Binder substitutions against a guanylate kinase-like domain

The target is a guanylate kinase-like domain-containing protein from the Microgenomates group.

Target: MKSAKKIGKLLVITGLSGSGKDTIIDEFLSRFPHYRRLVTLTDRNPREGEIEGIHYYFVSPEELDSLYRKNMLVEKPLKYGTSRKATPKHEFKKILKDGNHLVWRIDTSLAAGVASGEFFKRIFSVTEYELLKQATKVVFVKASIDDLKIRRQFRDKTQHDQSNYSRRDEHDKLTLKKYESHFEHIVVNKTGKLKESVDHVVEVIGEKPNPE

Starting binder: MSKFAKLDVEVGKDLSARALIQDRYIMAFIFKKGKVVEAAEVELSEEDAEEVVKIVKEVLEELVGVKTQEEAAKIISEAKKKRGGKVESFLEE

Co-folded model of the target and the binder:
Amino acid sequence: MKSAKKIGKLLVITGLSGSGKDTIIDEFLSRFPHYRRLVTLTDRNPREGEIEGIHYYFVSPEELDSLYRKNMLVEKPLKYGTSRKATPKHEFKKILKDGNHLVWRIDTSLAAGVASGEFFKRIFSVTEYELLKQATKVVFVKASIDDLKIRRQFRDKTQHDQSNYSRRDEHDKLTLKKYESHFEHIVVNKTGKLKESVDHVVEVIGEKPNPE
Amino acid sequence: MSKFAKLDVEVGKDLSARALIQDRYIMAFIFKKGKVVEAAEVELSEEDAEEVVKIVKEVLEELVGVKTQEEAAKIISEAKKKRGGKVESFLEE
């Protein structure tokens, strides 16, 4: 009798801008080549170094709208600057049916819904929801408070921007505190400590450390 | 290995199609006068996906540079005849 394929794992990575989450993802995928990106849609053109079918599916705005109208997306397309992003429902079939291990980078609002289970419960059958809940780990990546201050000062080198440092710092602390309450797994990504950050992610998803 | 292809087919003056194919999963679009009039998701067996991606690539490569609907229809008809209908199932779903 042909057995069903073993369900894959889903590693969700989120965090605020400047947290270093993309660097963590790249290093994780380098160590664990049996993991792949969950491929999302975008209606912008590729940037240098982006590969279609690996980083994104690059579609037109109208193509993206049509996928939404046909109920082929897990969410309404979300705007990020001048372009939108969304996720095809079939990416979750890769986990459920094909046993693929995927890494999904999403914004913190969507990730909170995934961490609570509400996202999957809204979209999938009860059976699928229970499987995805078991397969999924959500990691919130944050920079240390000291690193956020240094990065902000480096980027905001105008006199105007310097007058706003105390307000931004307090807002960032409140924003981080708000988001942290939604996530069981928090990885503090310190400058120069990438290996430790990735080792923490490896522990969360239950993979063996990669020996050196 | 994950495999990806993006394929475009012109069918006559007003109609075209695009497929985004990754492994056995396909997002397909039908255009009329540049506007999307249909979108579909197709999920194939792993065996069929390997064969269908190759067939669709070959058909699209033959269609590159074709300037009439009659030429295009002939190429598509020959591909369907040769492949026993797998190409038609891909486009219909």
């Amino acid at each position: 009798m042909k057995s069903a394929k073993k369900i894959g794992k889903l590693l969700v990575i989120t965090g605020l801008s400047g947290s270093g989450k993309d660097t963590i993802i790249d290093e994780f995928l380098s160590r664990f080549p049996h993991y792949r990106r969950l491929v999302t849609l975008t209606d912008r053109n590729p940037r240098e170094g982006e590969i279609e079918g690996i980083h994104y599916y690059f579609v037109s705005p109208e193509e993206l709208d049509s996928l939404y109208r046909k109920n082929m997306l897990v969410e309404k397309p979300l705007k990020y600057g001048t372009s939108r992003k969304a996720t095809p429902k079939h990416e979750f079939k890769k986990i459920l049916k094909d046993g693929n291990h995927l890494v999904w980078r999403i914004d913190t609002s969507l990730a909170a819904g995934v961490a609570s289970g509400e996202f999957f419960k809204r979209i999938f059958s009860v059976t699928e929801y229970e499987l995805l809940k078991q397969a999924t780990k959500v990691v919130f990546v944050k920079a240390s408070i000291d690193d956020l201050k240094i990065r902000r000062q480096f980027r905001d080198k105008t006199q105007h921007d310097q007058s706003n440092y105390s307000r931004r710092d307090e807002h960032d602390k409140l924003t981080l505190k708000k988001y942290e309450s939604h996530f069981e797994h928090i990885v503090v990504n310190k400058t120069g400590k990438l290996k430790e950050s990735v080792d923490h992610v490896v522990e969360v998803i239950g993979e063996k450390p990669n020996p050196e | 290995m994950s495999k990806f292809a993006k394929l475009d087919v012109e069918v006559g003056k007003d109609l075209s199609a695009r497929a985004l194919i990754q492994d056995r999963y396909i997002m397909a679009f039908i255009f009329k006068k540049g506007k999307v009039v249909e979108a579909a998701e197709v999920e194939l067996s792993e065996e069929d996906a390997e064969e269908v991606v190759k067939i669709v690539k070959e058909v699209l490569e033959e269609l590159v540079g074709v300037k009439t609907q009659e030429e295009a229809a002939k190429i598509i008809s020959e591909a369907k005849k040769k492949r026993g209908g797998k190409v038609e199932s891909f486009l219909e779903e």

Everything said here about structure or binding comes from computational prediction; nothing has been measured.

The first candidate carries Q22E and M27Q, with the starting design as the baseline. On strand 2, Q22's side chain hydrogen-bonds to the backbone of target G53 and to target Y57 and K94. On strand 3, M27 sits against target L41, Y57, L67, P88 and H90. Together, Q22E and M27Q probably impair binding badly, and the baseline stands. The modelled complex no longer settles, so no new contacts can be read. A likely factor is M27Q, which puts a polar amide among mostly greasy neighbours, but the pair is not separated.

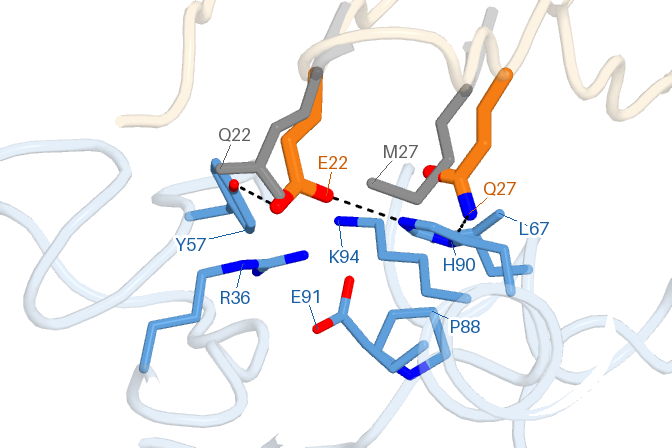
Close-up of Q22E and M27Q, old side chains gray, new ones orange, and target residues including Y57, L67, H90 and K94 blue. Each close-up shows one of several predicted models, with close polar atoms joined by dashes; the text follows the consensus of the predictions, so the two can differ.

The next candidate combines L20F, F29L and K35E. L20 (strand 2) only grazes target E52, Y57 and V59; F29 (strand 3) lies against target E63 and L67; K35 (strand 4) is loosely near target E62. In terms of binding, the trio is predicted to be a long step backward from the baseline, which is kept. The model gives no dependable placement for the new side chains. K35E may contribute by bringing a negative charge towards E62, though any of the three could be responsible.

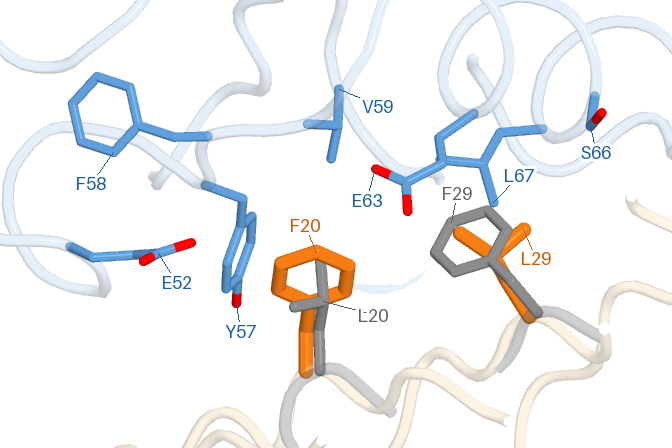
Close-up of L20F and F29L with target residues including E52, Y57, E63 and L67.

Now F4Y, E38I and A39S. F4 (strand 1) rests on target E52, G53 and Y57. On strand 4, E38 forms a salt bridge with target K70, and A39 touches target S66. With these substitutions, the binder likely ranks below the baseline, which is retained. Y4 keeps all of F4's neighbours, S39 gains a hydrogen bond to S66, and K35 now reaches E62. However, I38 has no steady partner, and M27 loses P88. The missing charge pair with K70 is a plausible cost, since isoleucine is uncharged.

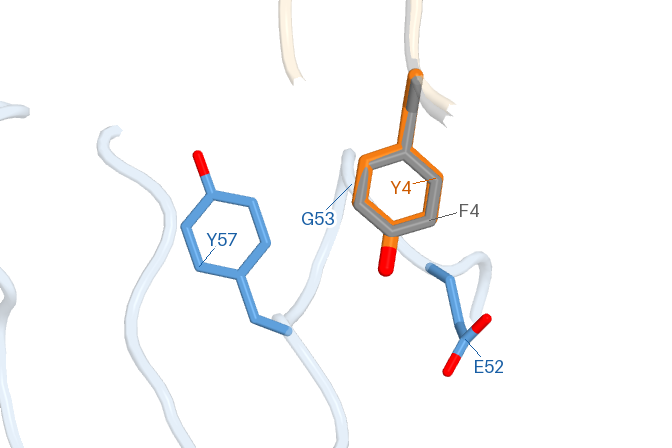
Close-up of F4Y with target residues E52, G53 and Y57.

K6R and A39G come next. K6 (strand 1) pairs with target E52 and hydrogen-bonds through its side chain to the backbone of target F58; A39 touches S66. Carrying both, the modelled complex appears less stable than the baseline, which remains in place. R6 reproduces both K6 contacts. G39 is left with only faint contact to target S66, K70 and M72, and neighbouring V36 loses its backbone hydrogen bond to target E62 and its contact with S66. Glycine's lack of a side chain may matter here, but K6R is not cleared.

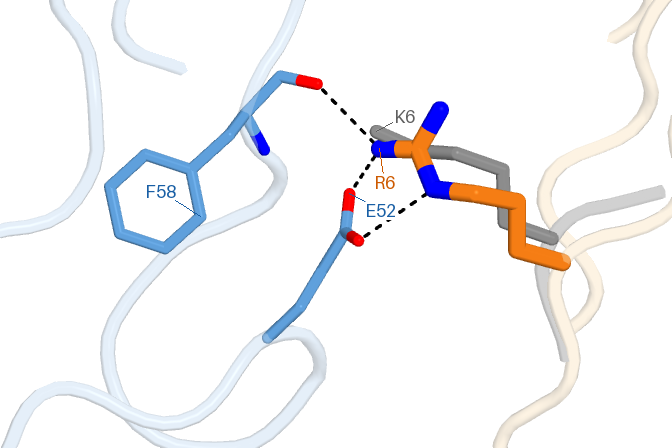
Close-up of K6R with target residues E52 and F58.

This candidate has F4W and E46Q. F4 again covers E52, G53 and Y57; E46, in a loop, pairs with target K5 while lying close to the like-charged target D98. Adding both to the binder should make binding much weaker, by prediction, so neither is kept. The interface cannot be read with confidence. Tryptophan is bulkier than phenylalanine and may not fit the same space, while E46Q removes the charge facing K5; the two effects stay entangled.

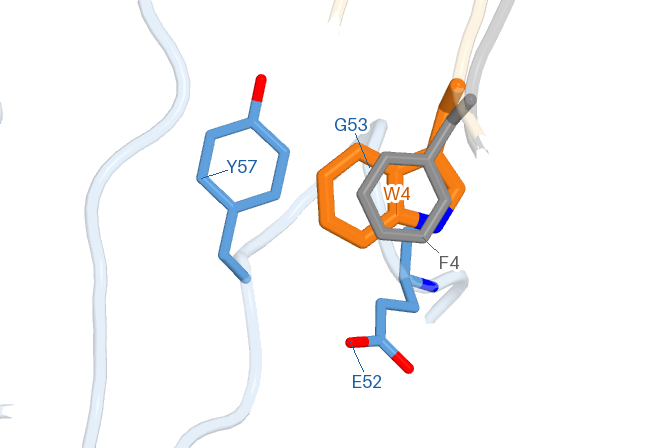
Close-up of F4W with target residues E52, G53 and Y57.

Four substitutions follow: K6L, F29Y, E41V and E43Q. K6 holds E52 and the F58 backbone, F29 meets E63 and L67, E41 (strand 4) sits against target M72 and H90, and E43 (strand 4) pairs with target K93 and K97. This set probably impairs binding severely, and the baseline is unchanged. No reliable contacts emerge. K6L and E43Q both remove charges that face opposite charges on the target, a reasonable but unisolated explanation.

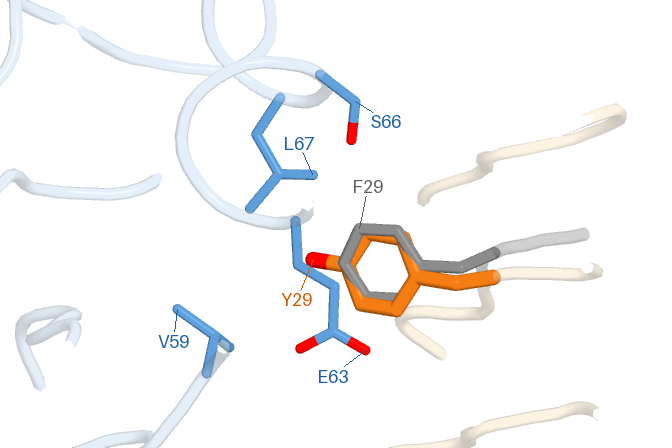
Close-up of F29Y, laid onto the earlier design's pose, with target residues V59, E63, S66 and L67.

E10R, Q69I and E88S are tried together. E10 is on strand 1, Q69 on helix 2 and E88 on strand 5; none has a steady target contact. In terms of binding, the set is predicted to be an improvement over the baseline, and all three substitutions carry forward. The new residues touch nothing on the target either, and E46 loses both its pairing with K5 and its closeness to D98. The contacts do not explain the gain.

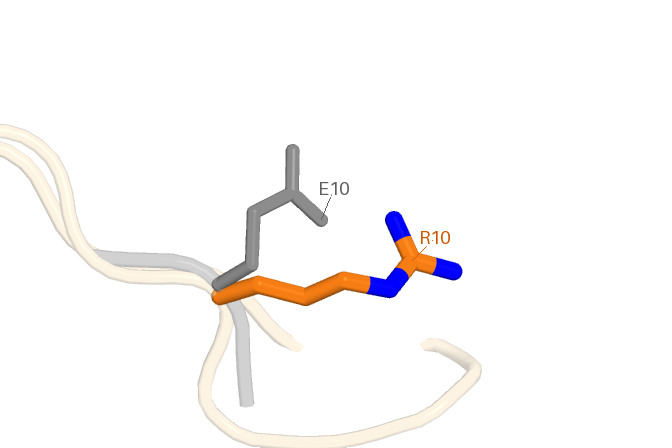
Close-up of E10R, with no target residue close enough to be drawn.

On the updated baseline, the next candidate has F4I and Y25H. F4 keeps its place over E52, G53 and Y57. Y25 (strand 3) lies against target H90, K93, K94 and D98, with a hydrogen bond to D98. With F4I and Y25H, the binder likely ranks far below the baseline, and both are dropped. The new contacts are unresolved. Both changes reduce aromatic bulk, which may leave the target surface less well covered.

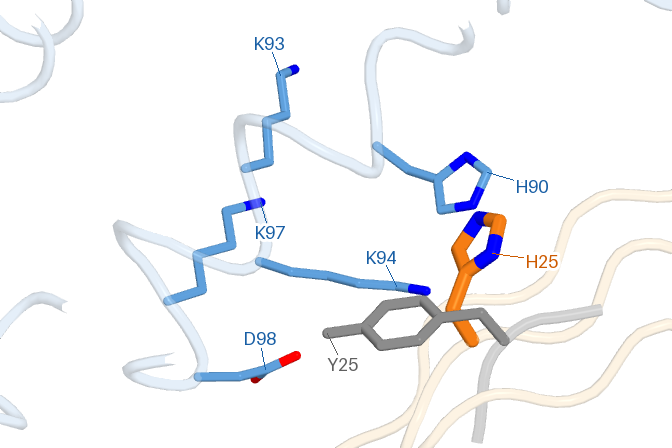
Close-up of Y25H with target residues H90, K93, K94, K97 and D98.

Next come M27L, F31I, V36K and S77D. M27 touches L41, Y57, L67 and H90; F31 (strand 3) rests on E63; V36 (strand 4) meets E62, E63 and S66; S77 (helix 2) has no steady target contact. Carrying all four, the modelled complex appears far less stable than the baseline, which stays. No trustworthy interface remains to inspect. Simple charge does not account for the result, since V36K places a positive residue near two target acids.

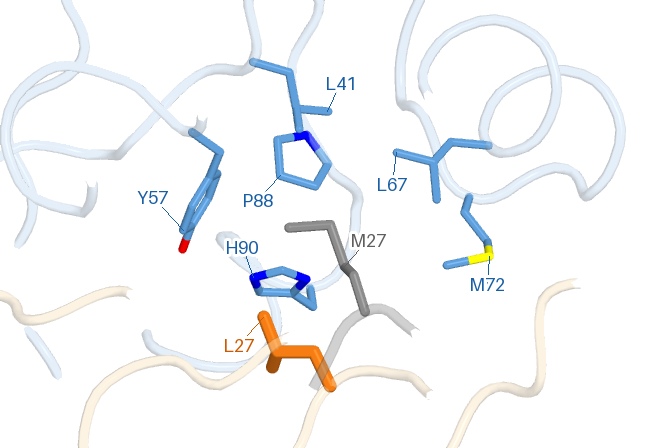
Close-up of M27L, laid onto the earlier design's pose, with target residues including L41, Y57, L67 and H90.

M27L returns in different company: A17I, L63A and K80F. M27 has the same neighbours as before, while A17 (strand 2), L63 (helix 1) and K80 (helix 2) have no steady target contact. Adding this set to the binder should make binding tighter, by prediction, and all four substitutions join the baseline. L27 keeps only L67 and H90, and E41 loses H90. Elsewhere, E47 pairs with K5 and F90's backbone hydrogen-bonds to K70. Those two gains may help, but the source of the improvement is not isolated.

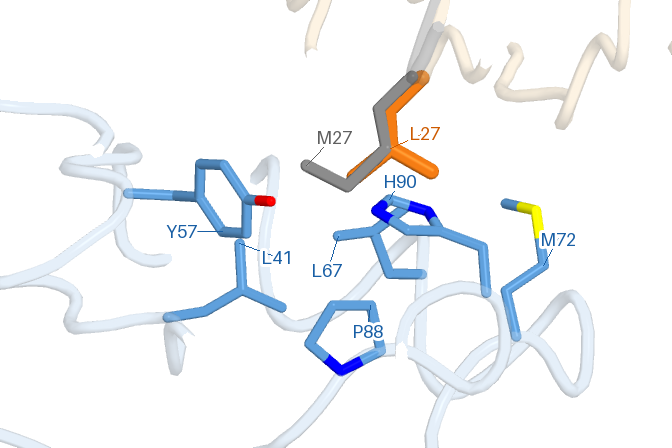
Close-up of M27L with target residues L41, Y57, L67, M72, P88 and H90.

Y25K, E47T and E92T are next. Y25 still covers H90, K93, K94 and D98 and hydrogen-bonds to D98; E47 (loop) pairs with K5; E92 (loop) comes only loosely near K70. The combination probably impairs binding heavily, so the baseline holds. The prediction yields no firm contacts. Y25K likely adds repulsion by setting a positive charge beside K93 and K94, though the two lost acids may also count.

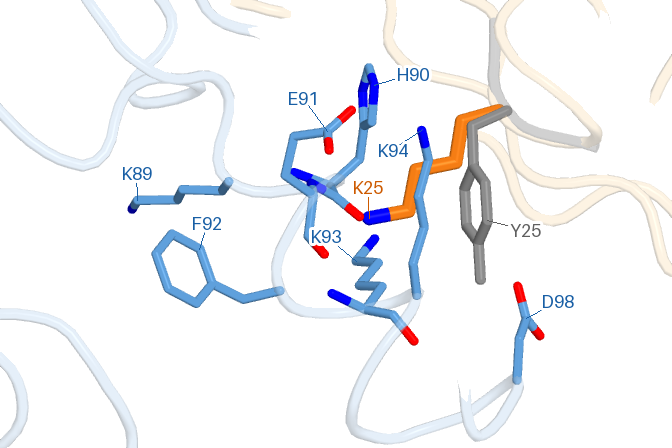
Close-up of Y25K, laid onto the earlier design's pose, with target residues including H90, K93, K94 and D98.

F4Y reappears, now with R18P and S88E. F4 has its usual neighbours, R18 (strand 2) both touches and pairs with E63, and S88 (strand 5) is just within reach of M72. In terms of binding, this candidate is predicted to be a large step backward from the baseline, and nothing is adopted. Its contacts are too uncertain to describe. R18P removes the charge facing E63, and proline fits poorly within a strand, so it is a credible contributor.

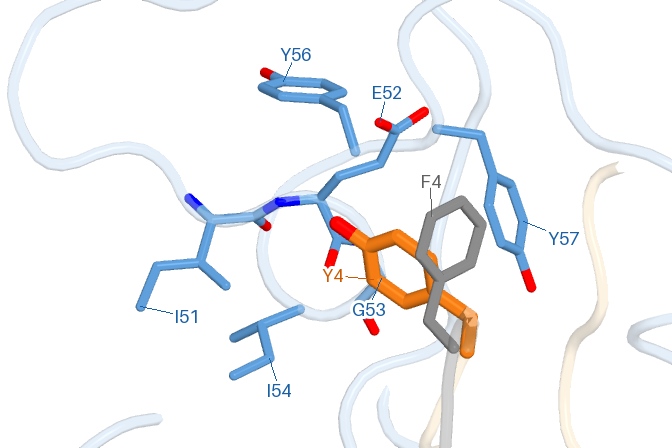
Close-up of F4Y, laid onto the earlier design's pose, with target residues including E52, G53 and Y57.

The following candidate takes F29A, E43Y, E46S and E47R. F29 sits on E63 and L67, E43 pairs with K93 and K97, E46 has no steady target contact, and E47 pairs with K5. With this set, the binder likely ranks far below the baseline, which is kept. The complex is poorly defined. E47R would turn an attraction to K5 into a repulsion, while F29A strips away an aromatic ring; the blame cannot be divided.

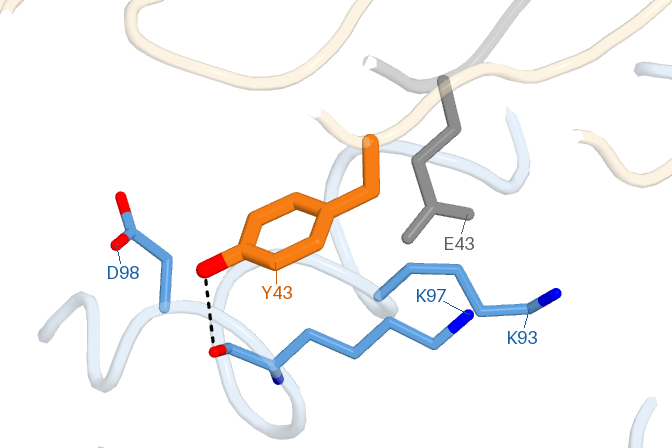
Close-up of E43Y with target residues K93, K97 and D98.

F31G, E38W, E41Q and E47V are introduced together. F31 rests on E63, while E38, E41 and E47 form salt bridges with K70, K93 and K5 respectively. Carrying them, the modelled complex appears far less stable than the baseline, and none is retained. G31, W38 and V47 have no steady target contact; Q41 touches M72 and H90 but no longer pairs with K93. Losing three acids that face target lysines is the likeliest common thread.

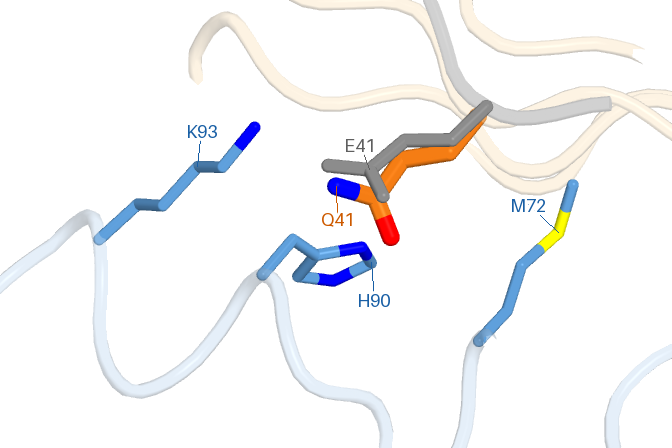
Close-up of E41Q with target residues M72, H90 and K93.

L7I and L27M come next. L7 (strand 1) has no steady target contact; L27 touches L67 and H90. Adding both to the binder should make binding tighter, by prediction, and both enter the baseline, restoring the original methionine at 27. I7 still touches nothing on the target, but M27 now reaches L41, Y57, L67, M72 and H90. E46 returns close to D98, and E47 loses K5. Methionine's longer, flexible side chain may help, with L7I's share unknown.

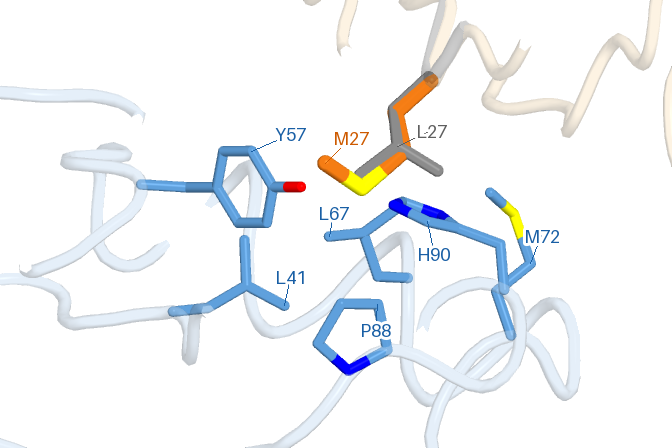
Close-up of L27M with target residues L41, Y57, L67, M72, P88 and H90.

A28V and F31I are then tested. A28 (strand 3) has no steady target contact, and F31 rests on E63. The pair probably impairs binding, and the baseline is unchanged. V28 remains without a target partner, and I31 has only marginal contact with E63. E47 regains K5, and E46 moves out of D98's vicinity. Losing the aromatic ring at 31 may outweigh these changes, though A28V is not ruled out.

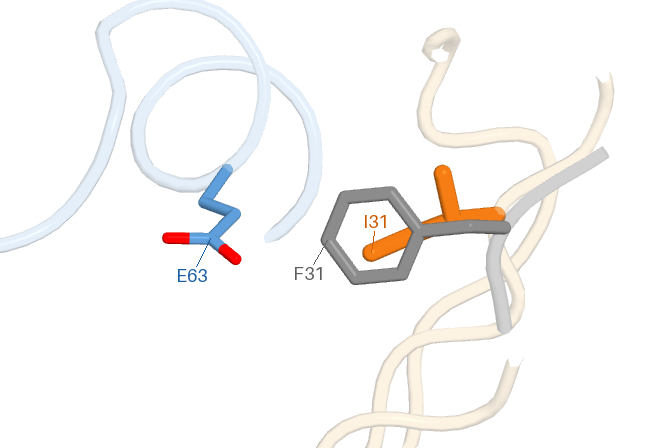
Close-up of F31I with target residue E63.

The overall best is therefore the baseline with L7I, E10R, A17I, L63A, Q69I, K80F and E88S, and with M27 as in the starting design. It is predicted to be a far better binder than the start.

Final binder: MSKFAKIDVRVGKDLSIRALIQDRYIMAFIFKKGKVVEAAEVELSEEDAEEVVKIVKEVLEEAVGVKTIEEAAKIISEAFKKRGGKVSSFLEE

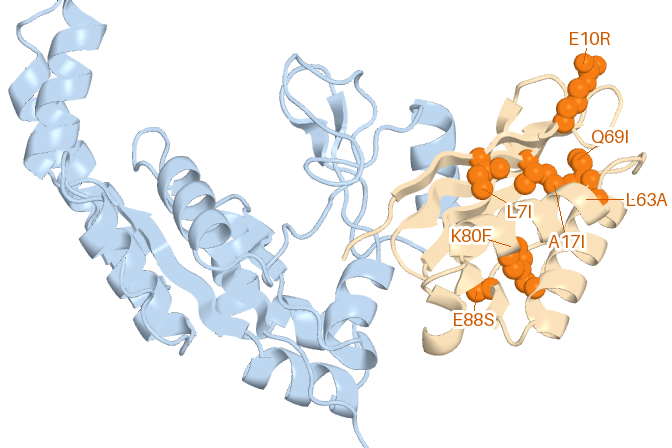
The whole final complex, target pale blue and binder pale orange, with side chains that differ from the start shown as orange spheres.

What this target wants, according to the predictions, is a greasy, aromatic centre framed by matched charges. The models favor phenylalanine at 4, 29 and 31: every replacement tried there falls in a weaker candidate, though always alongside other changes. They favor tyrosine at 25, where neither histidine nor lysine holds up. At 27, methionine makes the broader contacts; leucine appears in both a better and a worse set, so it is not excluded, while polar glutamine looks risky.

Around that centre, the predictions favor positive residues at 6 and 18, facing E52 and E63, and acids at 38, 41 and 43, facing K70, K93 and K97. An acid at 46 or 47 can meet K5, but neither pairing persists through every improvement. Small alanine at 39 is the safer choice, as both serine and glycine sit in weaker candidates.

The main things to avoid are lost charge pairs, positive charge beside K93 and K94, and trimmed aromatics. The improvements lie mostly at positions without steady target contact, for reasons the contacts do not show. Such positions are worth exploring, but they are not automatically safe: A28V and S77D both appear in weaker sets.